The site on this DUF1570 domain-containing protein from Bacteroidaceae posed a problem of mixed chemistry. Its helices presented aliphatic and aromatic side chains among charged and polar ones, so a binder had to cover greasy surface without leaving polar groups stranded away from water. The starting design was a helical minibinder of 83 residues.

Target sequence: MSREKEYQQGLGVIYHELSHHLTLQITAGRPPIWLNEGLAEYFEHCKVNKKGLQHTFTEYEKGRIRTIYMLGDIDLPTFINSRQNEFMKQQRTDEQYAYILSHALVTFWIEKAPRQIFRDFVLSLQNKDDSSTVSERIEQIYTGGFKQFEKDFEAFCK

Starting binder: MTKKEKKEIIKELKDLMGAFIKTVLGIDPEEDPEELIKIFGVDPGEFQLKVYELLAKRPEFKDVANELIKDAKKRMKKKKKKK

Predicted structure:
Amino acid sequence: MSREKEYQQGLGVIYHELSHHLTLQITAGRPPIWLNEGLAEYFEHCKVNKKGLQHTFTEYEKGRIRTIYMLGDIDLPTFINSRQNEFMKQQRTDEQYAYILSHALVTFWIEKAPRQIFRDFVLSLQNKDDSSTVSERIEQIYTGGFKQFEKDFEAFCK
Amino acid sequence: MTKKEKKEIIKELKDLMGAFIKTVLGIDPEEDPEELIKIFGVDPGEFQLKVYELLAKRPEFKDVANELIKDAKKRMKKKKKKK
């Protein structure tokens, strides 16, 4: 492997780890797993240039998400509320399904949802006295509630 | 790794941190530094040092990271002395 390729691969890993650290800070140490891994995937696939941030969501990833929706295999409330063990179970049985879905969720929030709604959701996680599940927080914050969030996300994935 | 390559890594990491903050939080780090301290709960310099410590865990970046850590600590010390 050339020195240039080794350098670029190392940067991708660092972007991934940096994203974890930033996410941990802005959520006061307890981000949902999909948010934590999805932001890490998002920024691992970013380049920063003269025009700003350039993100890539690959054709392979798009194809995988469309297939999952066509097969009726998406249970979004369960996935969004999952903990580490449940998340890793899906990853073991679904050939990196959990990471691809996390990446797609974050891409949707960043690129399609209004920025203030995503910011409000992310910062709401700092309130450790709030016992709401992740899906309940989305119900409260997302315009039209969790059902509308599901509709909008499915439309984004098509 | 050359001195030029090290400077490029520093710039890319700072640009990415800025891009993360703008993308996720909708805050311009240049315009609202006080809001960043409130959200992150730490001084931006201390946060930057933590990033360099993560870089140091990778063998391919260890030398660059040690230089960045040294420089960051020097800047933080200098900033505390300035009146």

Every structure and binding effect described here was a computed best guess, and none was measured.

## Trial 1: G18R

Binder Gly18, in helix 1, had no stable contact with the target. The predicted verdict on G18R was beneficial, and the variant became the parent, the design on which further substitutions were made. Arg18 made no stable contact either, and binder Val24 lost target Phe43, so the contacts did not explain the gain. Replacing a flexible glycine may have steadied the helix.

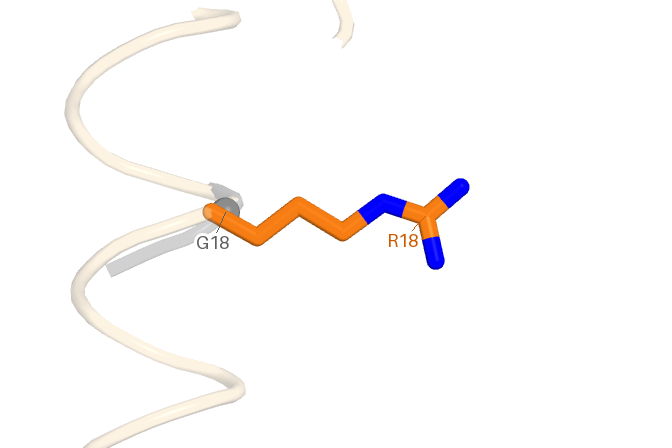
G18R is shown with the old residue gray and the new one orange; target residues, blue in close-ups, are too distant to appear here. Throughout, dashed lines are the polar contacts of just the one model drawn; some don't hold up in repeat predictions, and the text doesn't count them.

## Trial 2: E5I/E12V/R58E

Binder Glu5 and Arg58 formed salt bridges with target Arg3 and Glu17, respectively, while binder Glu12 touched target Leu11 and hydrogen-bonded to Tyr15. Predicted binding after E5I/E12V/R58E was on par with that of the parent, which was retained. Val12 lay against target Leu11, Tyr15 and Val48, but both bridges disappeared and Glu58 sat near the like-charged target Glu17. Added nonpolar packing may have offset poorer electrostatics.

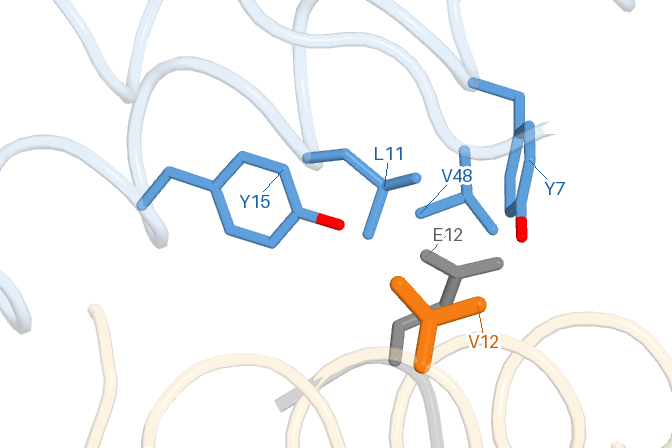
E12V is shown with target Tyr7, Leu11, Tyr15 and Val48.

## Trial 3: D15Y

Asp15, in binder helix 1, rested against target Val48. D15Y was computed to be binding-neutral and was not kept. The ring extended to target Asn49 and Lys50 as well, but covering these polar residues probably offered little hydrophobic reward.

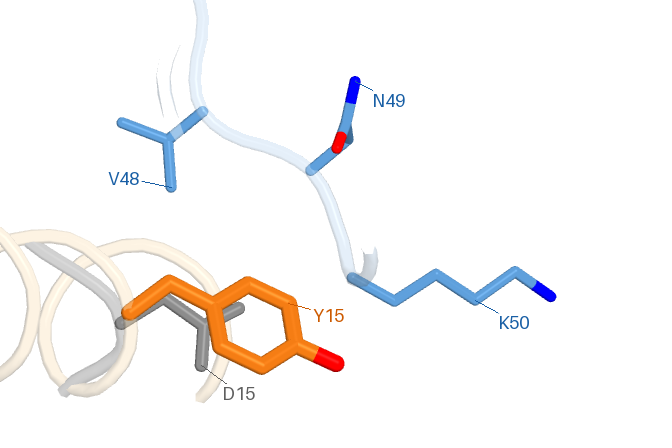
D15Y is shown with target Val48, Asn49 and Lys50.

## Trial 4: F20L/V51A

Phe20, in binder helix 1, sat among target Ser19, Leu22, Thr23, Ile26, Leu39 and Phe43, and binder Val51, in helix 3, touched target Leu22 and Gln25. When F20L/V51A was introduced, modelled binding improved, and both substitutions were carried forward.

The binder shifted on the target, with Leu20 meeting target Phe43 and Leu53, and Ala51 meeting target Leu18. Binder Met17 moved from target Leu22 to Leu18. The smaller side chains may have let the helices settle differently, though neither could be credited alone.

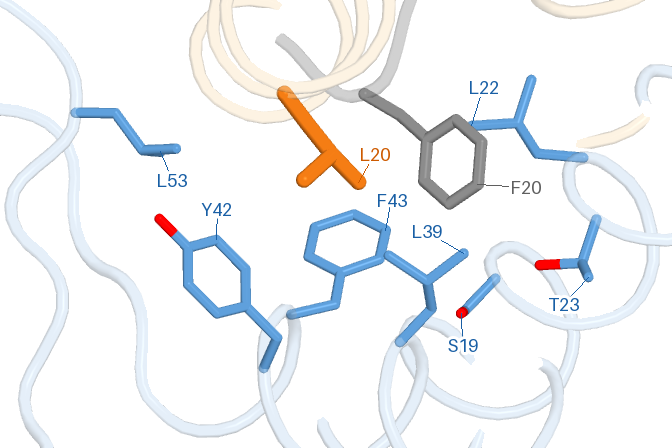
F20L is shown with target residues including Leu22, Leu39, Phe43 and Leu53.

## Trial 5: K6L

Lys6, early in binder helix 1, had no lasting target partner. The K6L variant was predicted to engage the target far less strongly than the parent and was dropped. Leu6 found no partner either. Elsewhere, binder Val24 lost target Leu39 and binder Phe40 lost target Val122, while other contacts formed. These changes did not readily explain so large a decline, although the lysine may have mattered for charge balance or the binder's own fold.

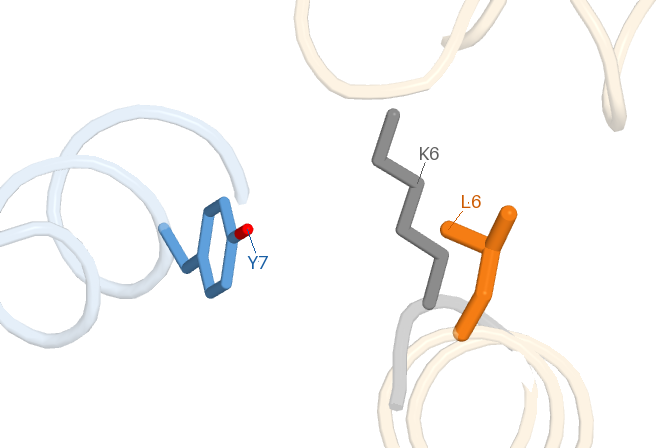
K6L is shown with target Tyr7.

## Trial 6: F40L

Phe40, in binder helix 2, covered target Ile26, Arg119, Val122 and Leu123. F40L came out as detrimental in the prediction, so the parent stayed. Leu40 gave up that patch for a backbone hydrogen bond with target Gln25, and binder Phe47 and Ala51 lost target Leu18. In this pose, leucine was probably too small to span the surface that the ring had covered.

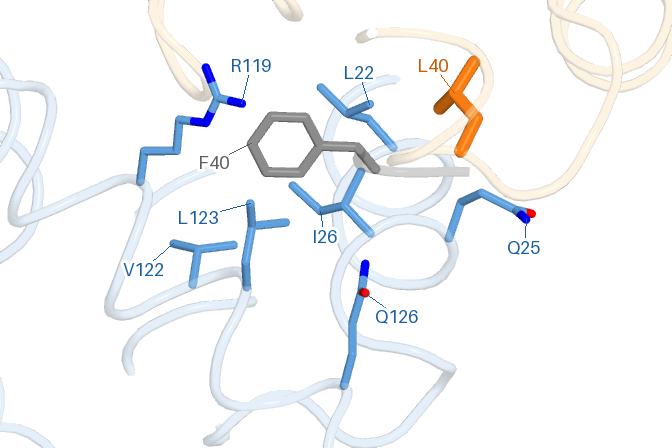
F40L is shown with target residues including Gln25, Ile26, Arg119, Val122 and Leu123.

## Trial 7: E12K/L20F

In the parent, binder Glu12 had no persistent contact, and binder Leu20 touched target Phe43 and Leu53. Computed binding after E12K/L20F was better than that of the parent, and this variant replaced it.

The pose moved again. The restored Phe20 nestled among target Ser19, Leu22, Thr23, Ile26 and Phe43, while Lys12 lay along target Leu11 and Tyr15 and hydrogen-bonded to the backbone of target Val48. Lysine plausibly suited this spot because its hydrocarbon stem can pack while its amine reaches a carbonyl, but its share of the gain was not isolated.

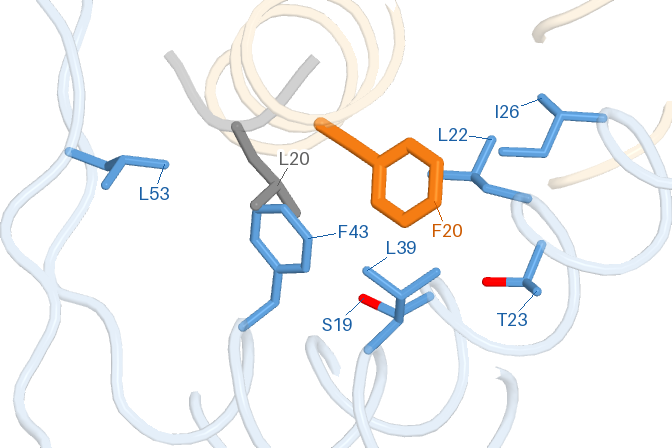
L20F is shown with target residues including Ser19, Leu22, Thr23, Ile26 and Phe43.

## Trial 8: M1F

Met1, at the binder's N-terminus, only grazed target Arg3. M1F was predicted to hinder binding and was discarded. Phe1 did reach target Tyr7, Gly10 and Ile14, so the added contacts left the decline unexplained.

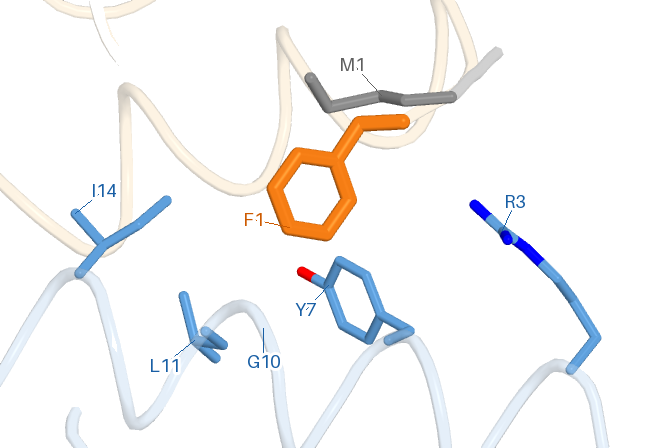
M1F is shown with target Arg3, Tyr7, Gly10, Leu11 and Ile14.

## Trial 9: E8K/V24I

Binder Glu8 brushed target Tyr7, and binder Val24 fitted among target Ile26, Phe43, Phe118 and Val122. With E8K/V24I introduced, expected binding declined, and the parent was kept. Lys8 leaned on target Tyr7, while Ile24 exchanged target Phe43 for Leu39. The extra carbon may have crowded a snug pocket, though the charge reversal could also have contributed.

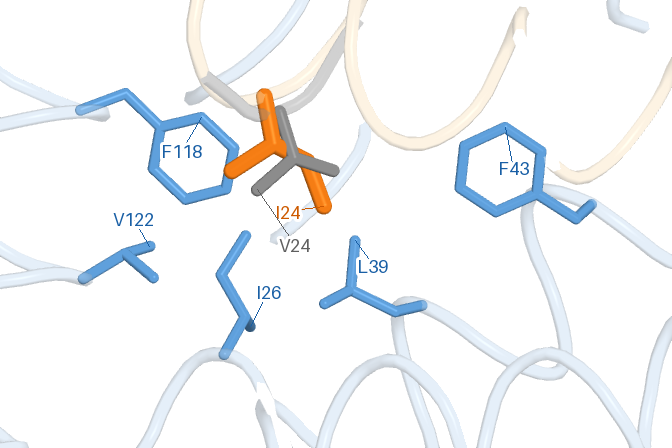
V24I is shown with target Ile26, Leu39, Phe43, Phe118 and Val122.

## Trial 10: K12I/F61P

Binder Lys12 contacted target Leu11, Tyr15 and the Val48 backbone, and the binder's loop residue Phe61 covered target Ile14 and Glu17. The K12I/F61P variant was modelled as engaging the target far less strongly than the parent and was rejected.

Ile12 kept the packing but lost the hydrogen bond, Pro61 hardly reached target Ile14, and binder Asp15 let go of target Asn49 and Lys50. Weakening a polar attachment and an aromatic contact together probably explained the large drop.

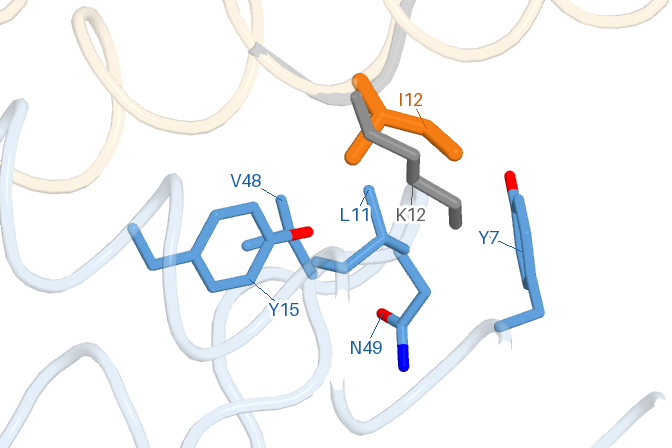
K12I is shown with target Tyr7, Leu11, Tyr15, Val48 and Asn49.

## Trial 11: E5A

Binder Glu5 formed a salt bridge with target Arg3 and touched target Tyr7. The computed effect of E5A was inconsequential, and Glu5 stayed. Alanine held neither contact, suggesting that the bridge was worth little, as is common for ion pairs that compete with water.

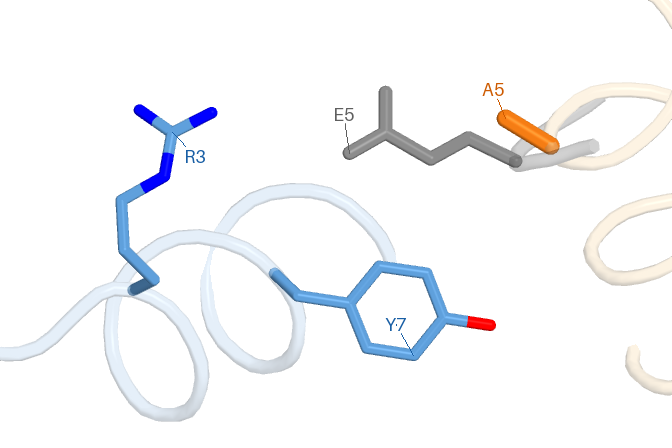
E5A is shown with target Arg3 and Tyr7.

## Trial 12: M17S/F40Y

Binder Met17 touched target Leu22, and binder Phe40 now touched only target Ile26. Predicted binding after M17S/F40Y matched that of the parent, which remained in place. Ser17 skimmed target Leu18 and Leu22, whereas Tyr40 hydrogen-bonded to the backbone of target Ile26 and added packing against Leu123 and Gln126 of the target. A gain at one position may have cancelled a loss at the other.

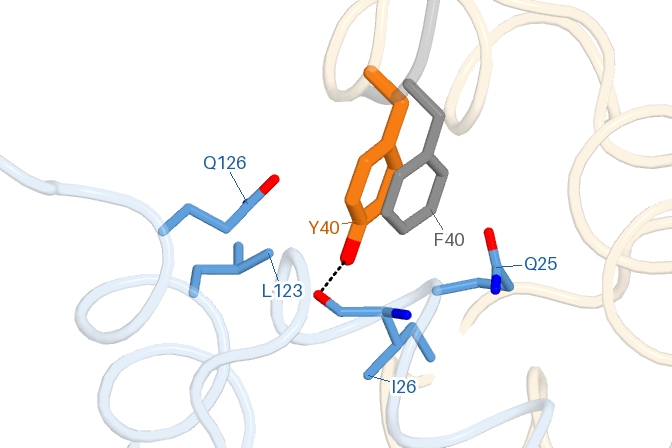
F40Y is shown with target Gln25, Ile26, Leu123 and Gln126.

## Trial 13: I9T/I39V

Binder Ile9 lay against target Tyr7 and Leu11, and binder Ile39 against target Leu123. For this binder, I9T/I39V was predicted to be neutral and was not adopted. Thr9 kept target Leu11 and hydrogen-bonded to target Tyr7, while Val39 still reached target Leu123. The polar bonding apparently made up for the smaller nonpolar surface.

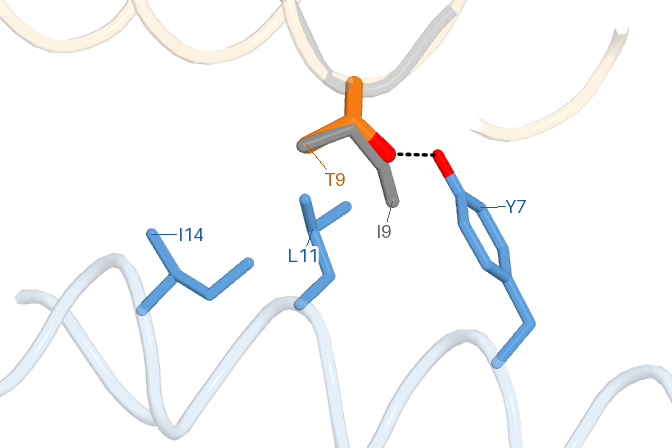
I9T is shown with target Tyr7, Leu11 and Ile14.

## Trial 14: L16F/A51L

Binder Leu16 contacted target Tyr15, Leu18 and Phe43, and binder Ala51 contacted target Leu22. When L16F/A51L was introduced, modelled binding held steady, leaving the parent unchanged. Phe16 added target Leu22, and Leu51 added target Leu18 and His21, but binder Lys12, Leu13 and Asp15 each lost some packing. The extra bulk seemed to redistribute contact without improving the fit.

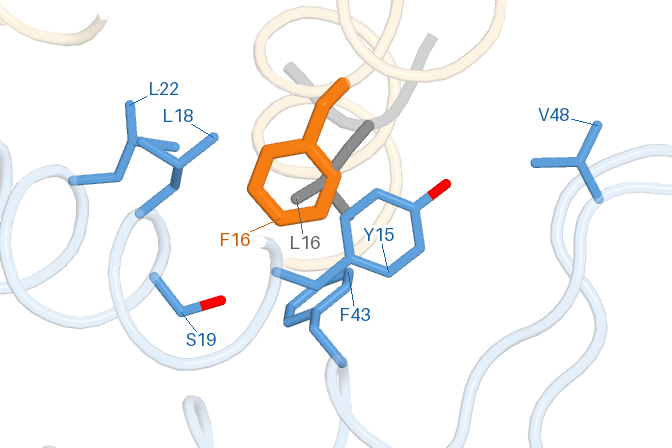
L16F is shown with target residues including Tyr15, Leu18, Leu22 and Phe43.

## Trial 15: M17V/Y52F/L54E

Binder Met17, Tyr52 and Leu54 touched target Leu22, Leu18 and His21, respectively. The M17V/Y52F/L54E variant was predicted to engage the target more strongly than the parent and took its place.

Each new residue kept the same partner. Elsewhere, binder Arg18 gained a hydrogen bond to the backbone of target Lys50, and binder Ala51 gained a backbone hydrogen bond with target Gln25. Valine is less flexible than methionine, and glutamate may suit a histidine neighbour, but no single substitution could be credited.

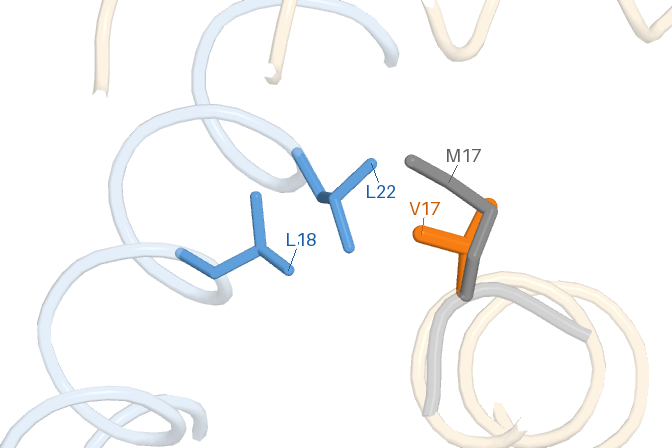
M17V is shown with target Leu18 and Leu22.

## Trial 16: E8K/I9T/F40L

Binder Glu8 lightly touched target Tyr7, binder Ile9 met target Tyr7 and Leu11, and binder Phe40 met target Ile26. The predicted verdict on E8K/I9T/F40L was inconsequential, and the parent stood. Lys8 formed a salt bridge with target Glu4, Thr9 hydrogen-bonded to target Tyr7, and Leu40 retained target Ile26. Leucine may have cost less than in trial 6 because the ring covered less in this pose, or the accompanying substitutions may have compensated.

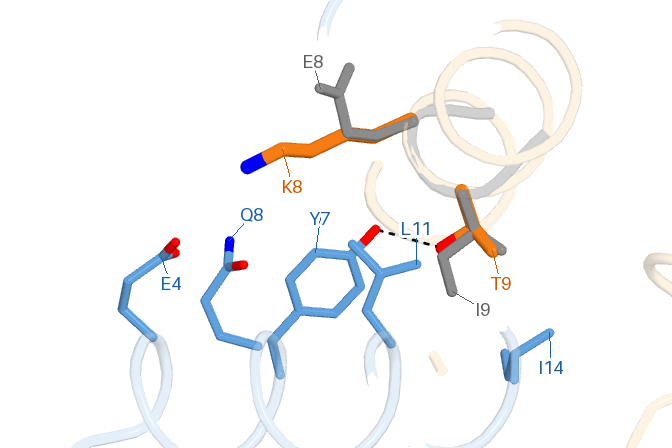
I9T and E8K are shown with target Glu4, Tyr7, Gln8, Leu11 and Ile14.

## Trial 17: D15Y/F40L

Binder Asp15 touched target Asn49 and Lys50 and hydrogen-bonded to the latter's backbone, while binder Phe40 rested on target Ile26. Expected binding after D15Y/F40L was level with that of the parent, so neither was kept. Leu40 held target Ile26, and binder Tyr15 lay on target Val48 and Gly52. Binder Lys12 traded its earlier contacts for packing on target Val48. New packing probably balanced the lost hydrogen bonds.

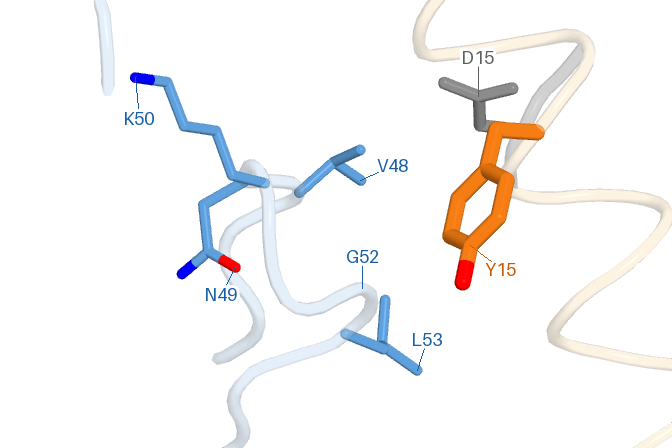
D15Y is shown with target Val48, Asn49, Lys50, Gly52 and Leu53.

## What the predictions favored

The best design came from trial 15. It carried E12K/M17V/G18R/V51A/Y52F/L54E and was predicted to bind far better than the starting design, with a confidently modelled interface.

Final binder: MTKKEKKEIIKKLKDLVRAFIKTVLGIDPEEDPEELIKIFGVDPGEFQLKAFEELAKRPEFKDVANELIKDAKKRMKKKKKKK

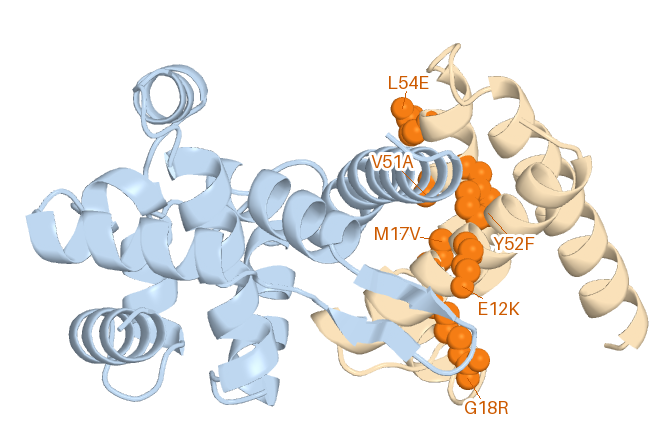
The final complex is shown with the target pale blue, the binder pale orange and the side chains that differ from the start as orange spheres.

The predictions favored a nonpolar face on binder helix 1. Binder Leu13, Leu16 and Val17 followed target Ile14, Tyr15, Leu18 and Leu22, while binder Phe20 and the compact Val24 filled the region around target Ile26 and Phe43. Leucine also served at position 20, in a different pose. Binder Ile39, Phe40, Phe47, Ala51, Phe52 and Phe61 extended this hydrophobic cover.

Around it, the favored side chains were polar. Binder Lys12, Asp15 and Arg18 hydrogen-bonded to the target backbone at Val48 and Lys50, and binder Glu35, Glu54 and Arg58 faced target Arg119, His21 and Glu17, respectively. Of the retained substitutions, only G18R showed its predicted benefit alone.

The predictions argued against K6L and M1F, against shrinking binder Phe40 where it spanned a broad patch, and against the pairs K12I/F61P and E8K/V24I. Extra bulk at binder positions 15, 16 and 51 brought no predicted gain in the variants tried, so the preference appeared to be for a well-fitted nonpolar core with polar edges over simply more contact.